The nanobody in this study covers a largely β-stranded surface of YigI, a medium/long-chain acyl-CoA thioesterase from Pseudomonadota. This surface mixes nonpolar side chains with charged and polar ones and is bordered by loops. Nothing here comes from an assay: all structures and effects on binding are model predictions.

Target sequence: MEQRNAADLLRPRHERFRETVRESFAAQGLMRTLGASLGLVEPGIVEIAYSADPAFCQQHGFMHAGLATAVLDTACGYAALTLAAAGDDVLTAEFKVNFLRPATQPQFLARGRVIRAGRLLSVVEGDVLGFGHAGGQQDGIIRMQATMALLSREQPGD

Starting nanobody: QVQLVESGGGLVQAGGSLRLSCAASGNRANFIAMGWYRQTPGSQRELVATIILGADLDAGNTNYVDSVKGRFTISGDNAKNTVYLQMSSLKPEDTAVYYCNLLSRPGFFGPLYDYWGQGTQVTVSS

Here is the predicted structure of the unmutated complex.
């Protein structure tokens, strides 16, 4: 099955989840430094686009794998944030990446998707796709599985 | 089924302007990016400009080949599933068949599919 589980009821906990992600992204210095752009934002799914830049290439002229990892971690965290309560925050607890292909394309799309949203932890998966060559489609450049920690902003009664 | 309808090509003098448009039909939820490629006889299609489509967000990320930066602008209208290429300060070397491209993802982690328009001729006379 290539779709979400049939019982997938990933629902935002507030109406402004897109704005929350958009505002956080706009305020993030790293994404601005990388020239990344926010794309799709839906419940449990976030995409971030970025382009090849010689300033971010490793010594053989391929885009640095660490860059792809950073953008994908961000997309996965925001995917979890779309399902968080108003005022909550998200931090990465752990991830594992597999580097599948050299990053030789002019454009990239990082895609994060929540697999399971828990009260304290969300399990997220994602990949980075490279595209824009004349030579056709490509699969993923890297793939990630991650655990995101939800940080409640709710205060004890004072 | 996906269909791409291009328009706006034609003959123009060097220094002039043209605006290409491409409307995509199909399941909007599957669309990742749209863009323009161009091809001259005997060559491979080359990227001109691309834009990442966002469902409910303003302008997506854009990318341009160096030879058109500052002269061409790609933009999108998500409500109409349409992208535009505003071409200004046109040069004879911009003469080519311009193809609209749609990159689609019907499933998460599934294959990516490219869809292509029929092409529209842009001819820039000196």
């Amino acid at each position: 099955m290539e779709q979400r589980n049939a019982a997938d009821l990933l629902r935002p906990r507030h109406e402004r989840f897109r704005e929350t992600v958009r505002e956080s992204f706009a305020a993030q210095g790293l994404m601005r430094t990388l020239g990344a752009s926010l794309g799709l934002v839906e419940p449990g799914i976030v995409e971030i686009a970025y382009s090849a830049d010689p300033a971010f290439c490793q010594q053989h002229g391929f885009m640095h794998a660490g860059l792809a990892t950073a953008v994908l971690d961000t997309a996965c965290g925001y995917a979890a944030l779309t399902l968080a309560a108003a005022g909550d925050d998200v931090l990465t607890a752990e991830f594992k990446v597999n580097f599948l292909r050299p990053a030789t394309q002019p454009q990239f799309l990082a895609r994060g998707r929540v697999i399971r949203a828990g009260r304290l932890l969300s399990v997220v998966e994602g990949d980075v796709l490279g595209f824009g060559h004349a030579g056709g489609q490509q699969d993923g450049i890297i793939r990630m599985q991650a655990t995101m920690a939800l940080l409640s902003r709710e205060q004890p009664g004072d | 089924q996906v269909q791409l309808v291009e328009s706006g090509g034609g003959l123009v003098q060097a220094g002039g302007s043209l605006r290409l448009s491409c409307a995509a039909s199909g399941n909007r939820a599957n669309f990742i990016a749209m863009g323009w490629y161009r091809q001259t006889p005997g060559s491979q299609r080359e990227l001109v400009a691309t834009i990442i489509l966002g469902a409910d967000l303003d302008a997506g990320n854009t990318n341009y080949v160096d030879s058109v930066k500052g002269r061409f602008t790609i933009s999108g209208d998500n409500a109409k599933n349409t992208v535009y290429l505003q071409m200004s300060s046109l040069k004879p070397e911009d003469t080519a068949v311009y193809y609209c491209n749609l990159l689609s993802r019907p499933g998460f982690f599934g294959p990516l599919y490219d869809y292509w328009g029929q092409g529209t001729q842009v001819t820039v006379s000196s």

Numbering is sequential along each chain rather than following an antibody scheme, and substitutions are always in the binder. At the start, the binder's Ile32 (CDR1) rests on target Leu109, and Ile52 (CDR2) on target Ala49 and Phe131. Thr50 hydrogen-bonds to target Gln107, while Arg105 (CDR3) forms a salt bridge with target Glu47. Each variant is built on and compared with the current lead, initially this design.

## Variant 1: positions 52 and 56

Ile52Arg with Asp56Ser, both in CDR2, is predicted to weaken binding. Ile52 lies against target Ala49 and Phe131, whereas Asp56 only grazes target Arg22. A charged arginine may suit that nonpolar patch poorly, but the variant has no reliable pose to test this idea. The starting design remains the lead.

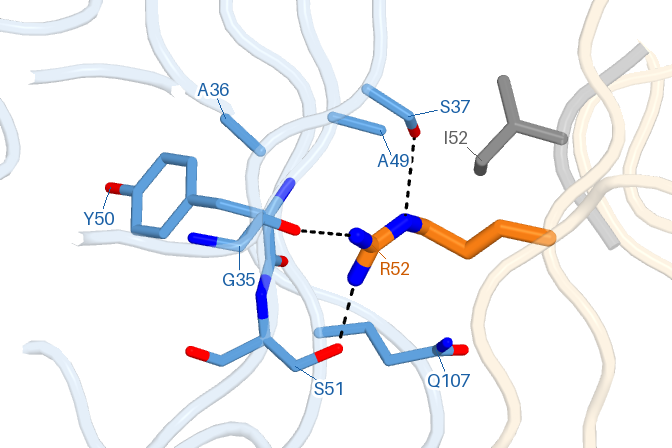
Ile52Arg near target Ala49, Tyr50 and Gln107, with the old side chain gray, the new one orange and target residues blue. Here and below, any dashes link polar atoms that lie close in one sampled model; a bond that most other predictions lack is treated as absent in the text.

## Variant 2: positions 103 and 113

Leu103Ile and Tyr113His, in CDR3, leave predicted binding about the same and are not kept. Isoleucine preserves the nonpolar contact with target Phe131 and adds one with Gln138. Neither side chain at 113 steadily touches the target.

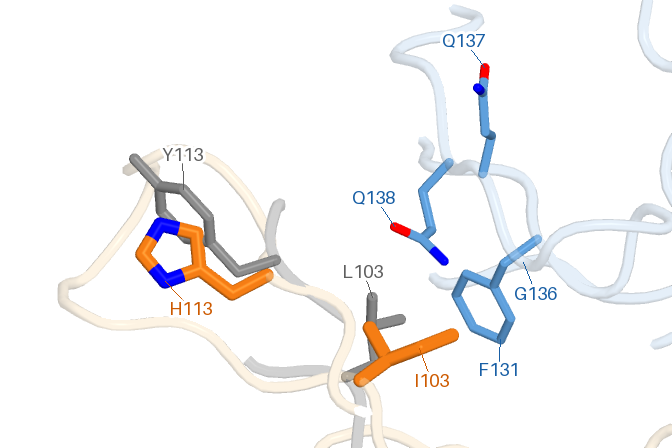
Leu103Ile and Tyr113His with target Phe131 and Gln138.

## Variant 3: positions 56 and 112

The calculation is essentially indifferent to Asp56Thr with Leu112Tyr. Position 56 stays peripheral. In CDR3, tyrosine retains leucine's contact with target Leu129 and reaches Gln138, while binder Asn61 loses its hydrogen bond to target Ser37. Gains and losses may cancel, and the lead stands.

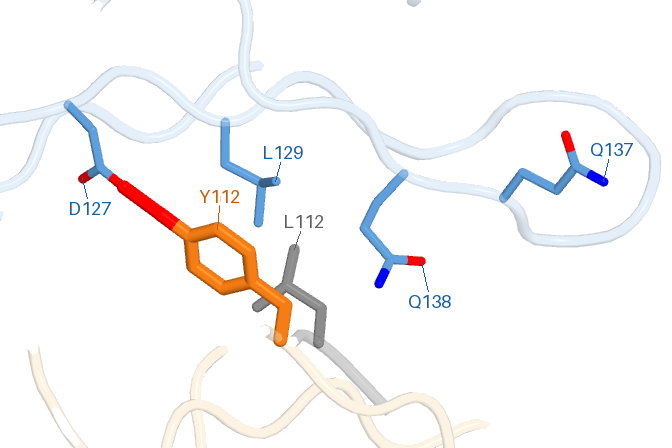
Leu112Tyr beside target Leu129 and Gln138.

## Variant 4: positions 52 and 112

Ile52Val plus Leu112Met makes little difference to predicted binding. Both exchanges preserve hydrophobic character: valine still meets target Ala49 and Phe131, and methionine touches Leu129 and now Gln138. Neither is carried forward.

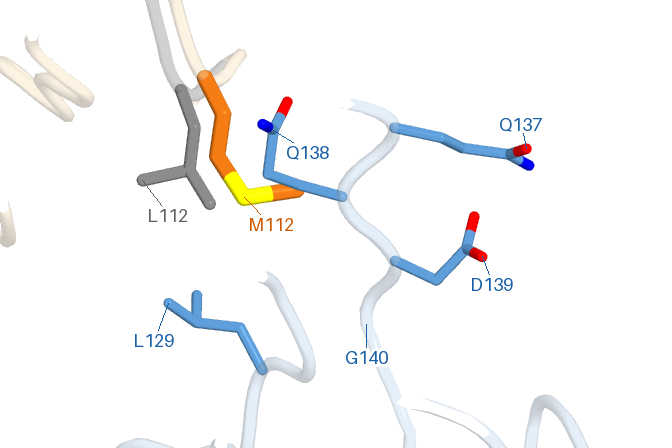
Leu112Met beside target Leu129 and Gln138.

## Variant 5: positions 108 and 113

Phe108Pro with Tyr113Lys, in CDR3, is predicted to strengthen binding. Phenylalanine lies along target Arg111, Gly112 and Arg113; proline instead meets Ile45, and Lys113 just brushes target Gln138. The pose shifts, bringing binder Leu47 onto target Pro106 and Ile52 onto target Gln107. Proline's restricted backbone may help reseat the loop. Both substitutions enter the lead.

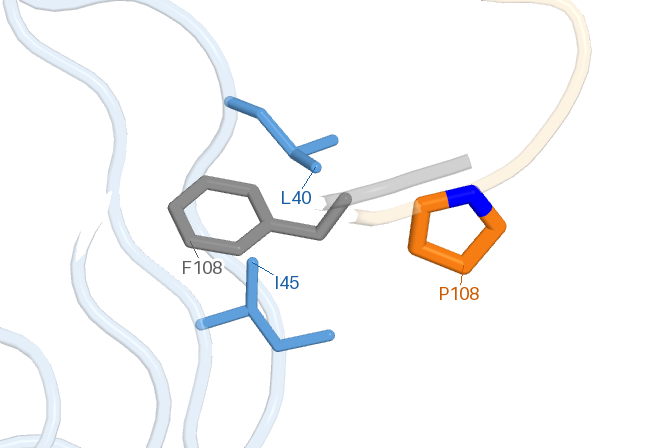
Phe108Pro near target Leu40 and Ile45, with the old binder laid onto the new pose.

## Variant 6: positions 54 and 103

The calculation favors Gly54Phe with Leu103Val, and both are kept. Glycine, having no side chain, scarcely reaches target Leu38. The new CDR2 ring spreads across target Ser37, Leu38, Gly39, Ala49 and Leu109, where small residues leave room for it. Val103 simply maintains contact with target Phe131, so the ring is the likelier contributor.

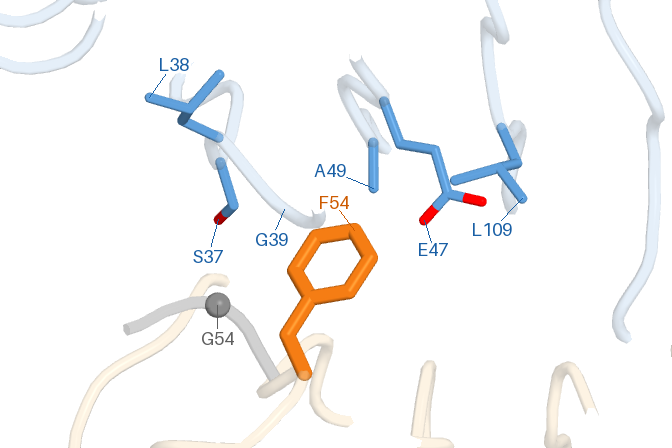
Gly54Phe against target Ser37, Leu38, Gly39, Ala49 and Leu109.

## Variant 7: positions 109 and 110

Phe109Trp and Gly110Thr together are predicted to boost binding. Tryptophan keeps phenylalanine's contacts with target Arg111, Gly112, Arg113 and Gly126 and extends to Glu125 and Asp127. Its broad ring plausibly suits the long arginine side chains. Position 110 keeps its backbone hydrogen bond to target Arg111. Both CDR3 substitutions join the lead.

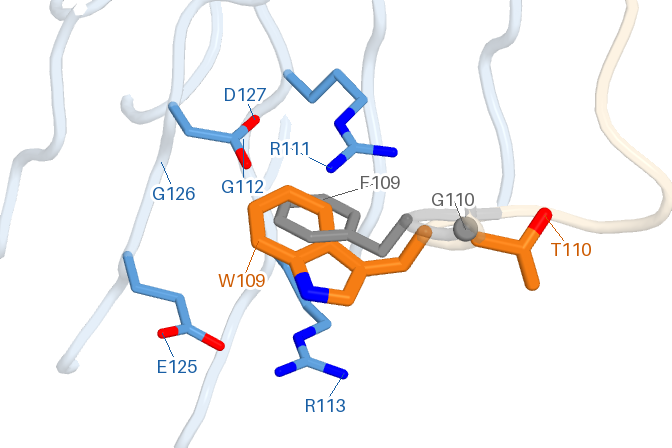
Phe109Trp and Gly110Thr near target Arg111, Arg113, Glu125 and Asp127.

## Variant 8: positions 54, 56 and 112

Combining Phe54Lys, Asp56Glu and Leu112Phe is predicted to weaken binding greatly. Lysine gives up the ring's broad footprint and touches only target Leu40. Glu56 preserves the salt bridge that Asp56 now makes with target Arg22, while Phe112 keeps target Leu129 but loses Phe131. The pose also shifts, putting binder Arg105 near the like-charged target Arg111. Lost nonpolar packing is a likely cause, and the lead is unchanged.

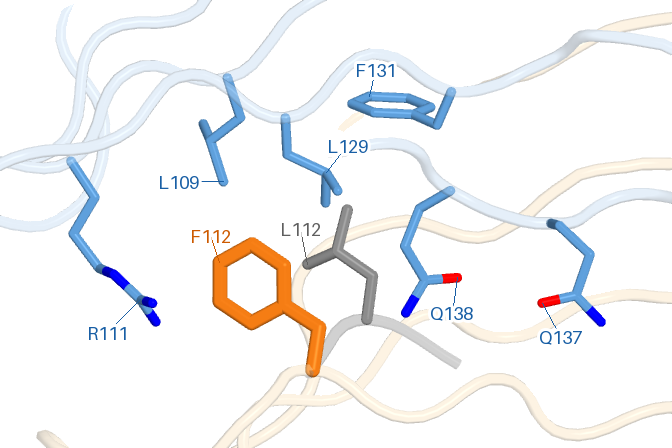
Leu112Phe near target Leu129 and Phe131.

## Variant 9: positions 33, 35 and 111

Ala33Phe, Gly35Phe and Pro111Glu are favored by the calculation and all carried forward. In CDR1, Ala33 touches only target Phe131, and Gly35 has no steady partner. Phe33 covers target Ala49, Gln107, Phe108, Leu109 and Phe131, while Phe35 meets Gln107, Phe131 and Gly132. The rings probably fill space the small residues left empty. Framework Tyr37 also gains a hydrogen bond to the backbone of target Gly135. Position 111 has no stable contact before or after.

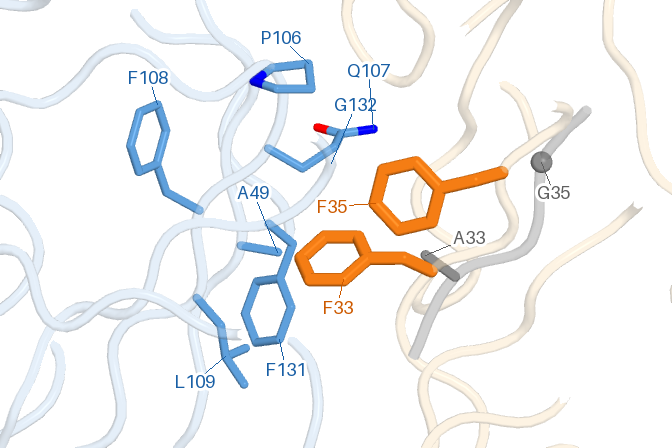
Ala33Phe and Gly35Phe around target Gln107, Leu109 and Phe131.

## Variant 10: positions 35 and 110

Predicted binding diminishes sharply with Phe35Asn and Thr110Ile, so neither is kept. The smaller, polar asparagine loses all the ring's contacts, and Tyr37 loses its hydrogen bonds to the backbone of target Gly132 and Gly135. Isoleucine gives up only a marginal contact with target Arg111, which points to position 35 as the likelier cause.

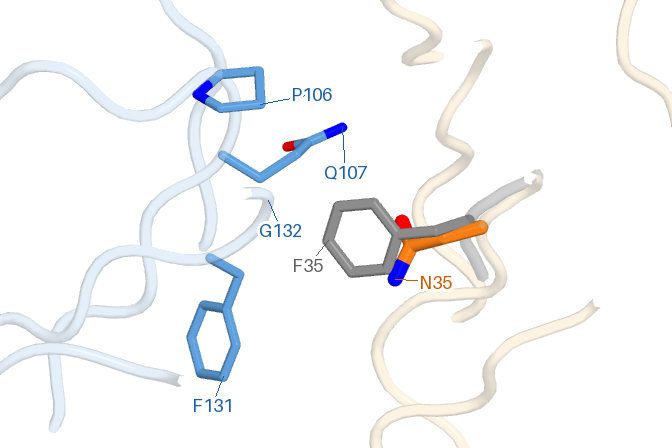
Phe35Asn near target Gln107, Phe131 and Gly132.

## Variant 11: positions 50 and 105

The calculation strongly disfavors Thr50Asn with Arg105Pro. Asparagine still hydrogen-bonds to target Gln107 but lacks threonine's packing against it. Proline cannot replace arginine's salt bridge to target Glu47 and also loses the contact with Leu40. Either change could matter, and the lead stays.

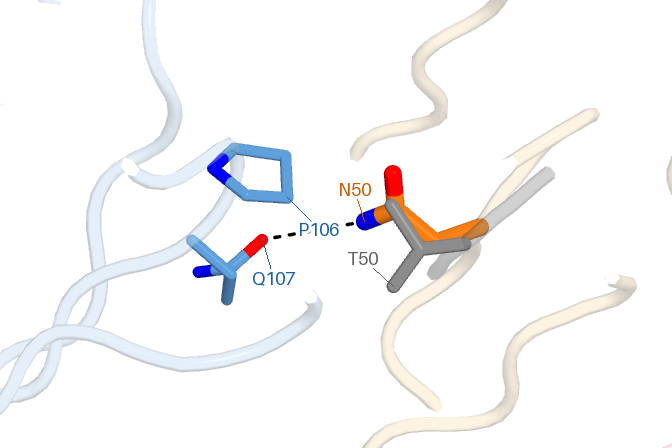
Thr50Asn beside target Pro106 and Gln107.

## Variant 12: positions 33, 54 and 109

Phe33Leu, Phe54Ala and Trp109Phe are predicted to diminish binding greatly. Leu33 retains only target Gln107 and Phe131, and Ala54 hardly reaches target Leu38. In the current lead, Trp109 has come to lie on target Leu10, Gly44, Ile45 and Arg113; phenylalanine keeps just Leu10 and Arg113. All three replacements are nonpolar but smaller, suggesting that coverage matters as well as hydrophobicity. None is kept.

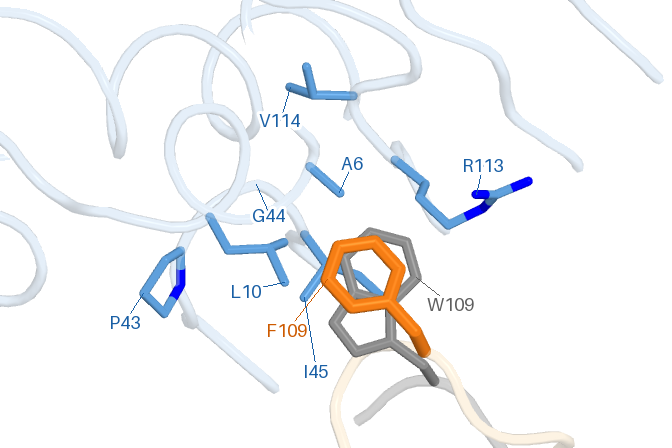
Trp109Phe near target Leu10, Gly44, Ile45 and Arg113.

## Variant 13: positions 111 and 112

Glu111His with Leu112Met is disfavored and set aside. Neither residue at 111 holds a target contact, and methionine keeps leucine's current partners, target Leu109 and Phe131, while adding Arg111. Tyr37 trades its hydrogen bond to target Gly135 for one to His133. These contacts do not clearly explain the result.

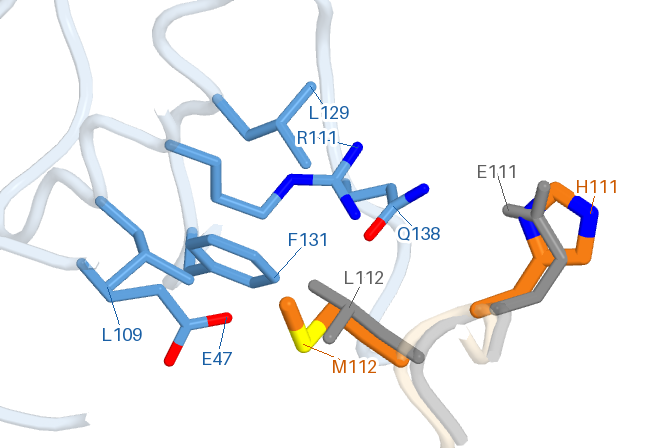
Leu112Met and Glu111His with target Leu109, Arg111 and Phe131.

## Variant 14: positions 51 and 54

Ile51Leu with Phe54Tyr is predicted to weaken binding, leaving the lead in place. Position 51, in CDR2, loses a faint contact with target Gln107. Tyrosine gains a hydrogen bond to target Glu47 but gives up Ser37, Leu38 and Ile48, and Tyr37 loses both bonds to the target backbone. The new polar contact apparently fails to offset these losses.

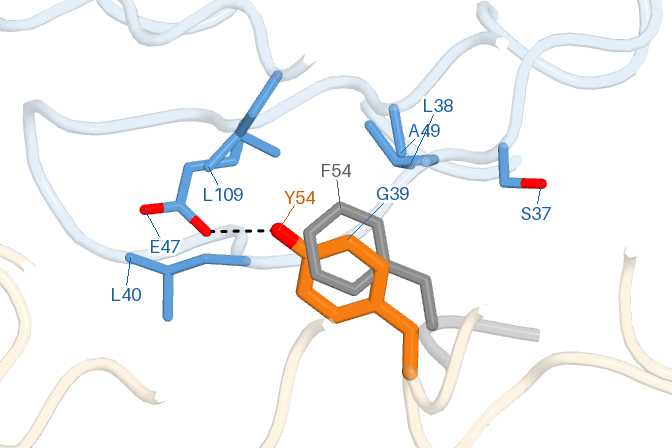
Phe54Tyr near target Gly39, Glu47, Ala49 and Leu109.

## Variant 15: positions 33, 50 and 54

Phe33Ser, Thr50Arg and Phe54Asp are heavily disfavored by the calculation. Ser33 hydrogen-bonds to target Gln107 and Asp54 to the backbone of target Leu38. Arg50 exchanges threonine's bond to Gln107 for bonds to the backbone of target Ala52 and Pro106. Most of the two rings' packing disappears, however, and hydrogen bonds that merely replace those to water probably repay little of it. The variant is dropped.

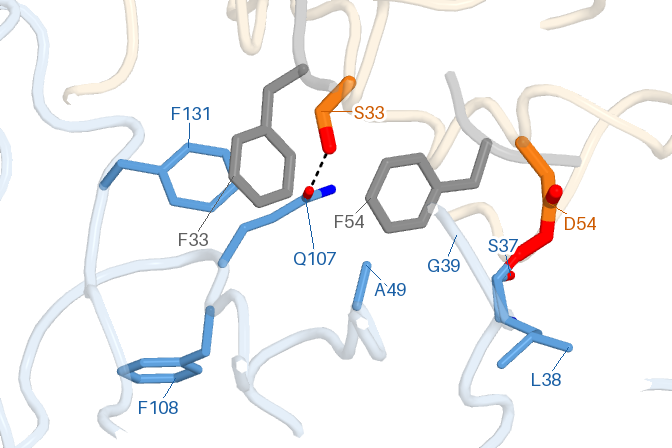
Phe54Asp and Phe33Ser near target Leu38, Ala49, Gln107 and Phe131.

## What the target wants

The best design overall is variant 9, which accumulates Ala33Phe, Gly35Phe, Gly54Phe, Leu103Val, Phe108Pro, Phe109Trp, Gly110Thr, Pro111Glu and Tyr113Lys. It is predicted to bind far more strongly than the start, with a confidently modelled interface.

Final nanobody: QVQLVESGGGLVQAGGSLRLSCAASGNRANFIFMFWYRQTPGSQRELVATIILFADLDAGNTNYVDSVKGRFTISGDNAKNTVYLQMSSLKPEDTAVYYCNLVSRPGPWTELKDYWGQGTQVTVSS

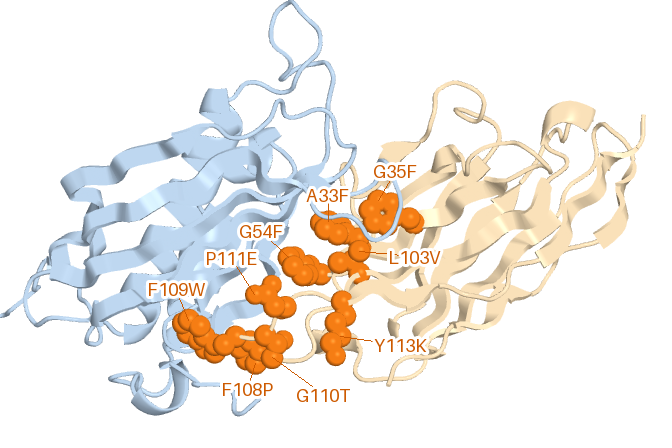
The final complex, with the target pale blue, the binder pale orange and side chains that differ from the start as orange spheres.

Because substitutions came in groups, individual roles are inferred. The predictions favor phenylalanines at binder positions 33, 35 and 54, covering the target from Leu38 and Ala49 across to Gln107, Leu109 and Phe131, and tryptophan at 109 beside target Ile45 and Arg113. Aliphatic residues at 32, 52, 103 and 112 complete the packing. Among polar contacts, the favored design retains Thr50 against target Gln107, Arg105 paired with target Glu47, and Tyr37 bonded to the backbone of target Gly132 and Gly135.

The predictions argue against shrinking the aromatic residues, placing charge at 52 or 54, and trading broad nonpolar contact for extra hydrogen bonds.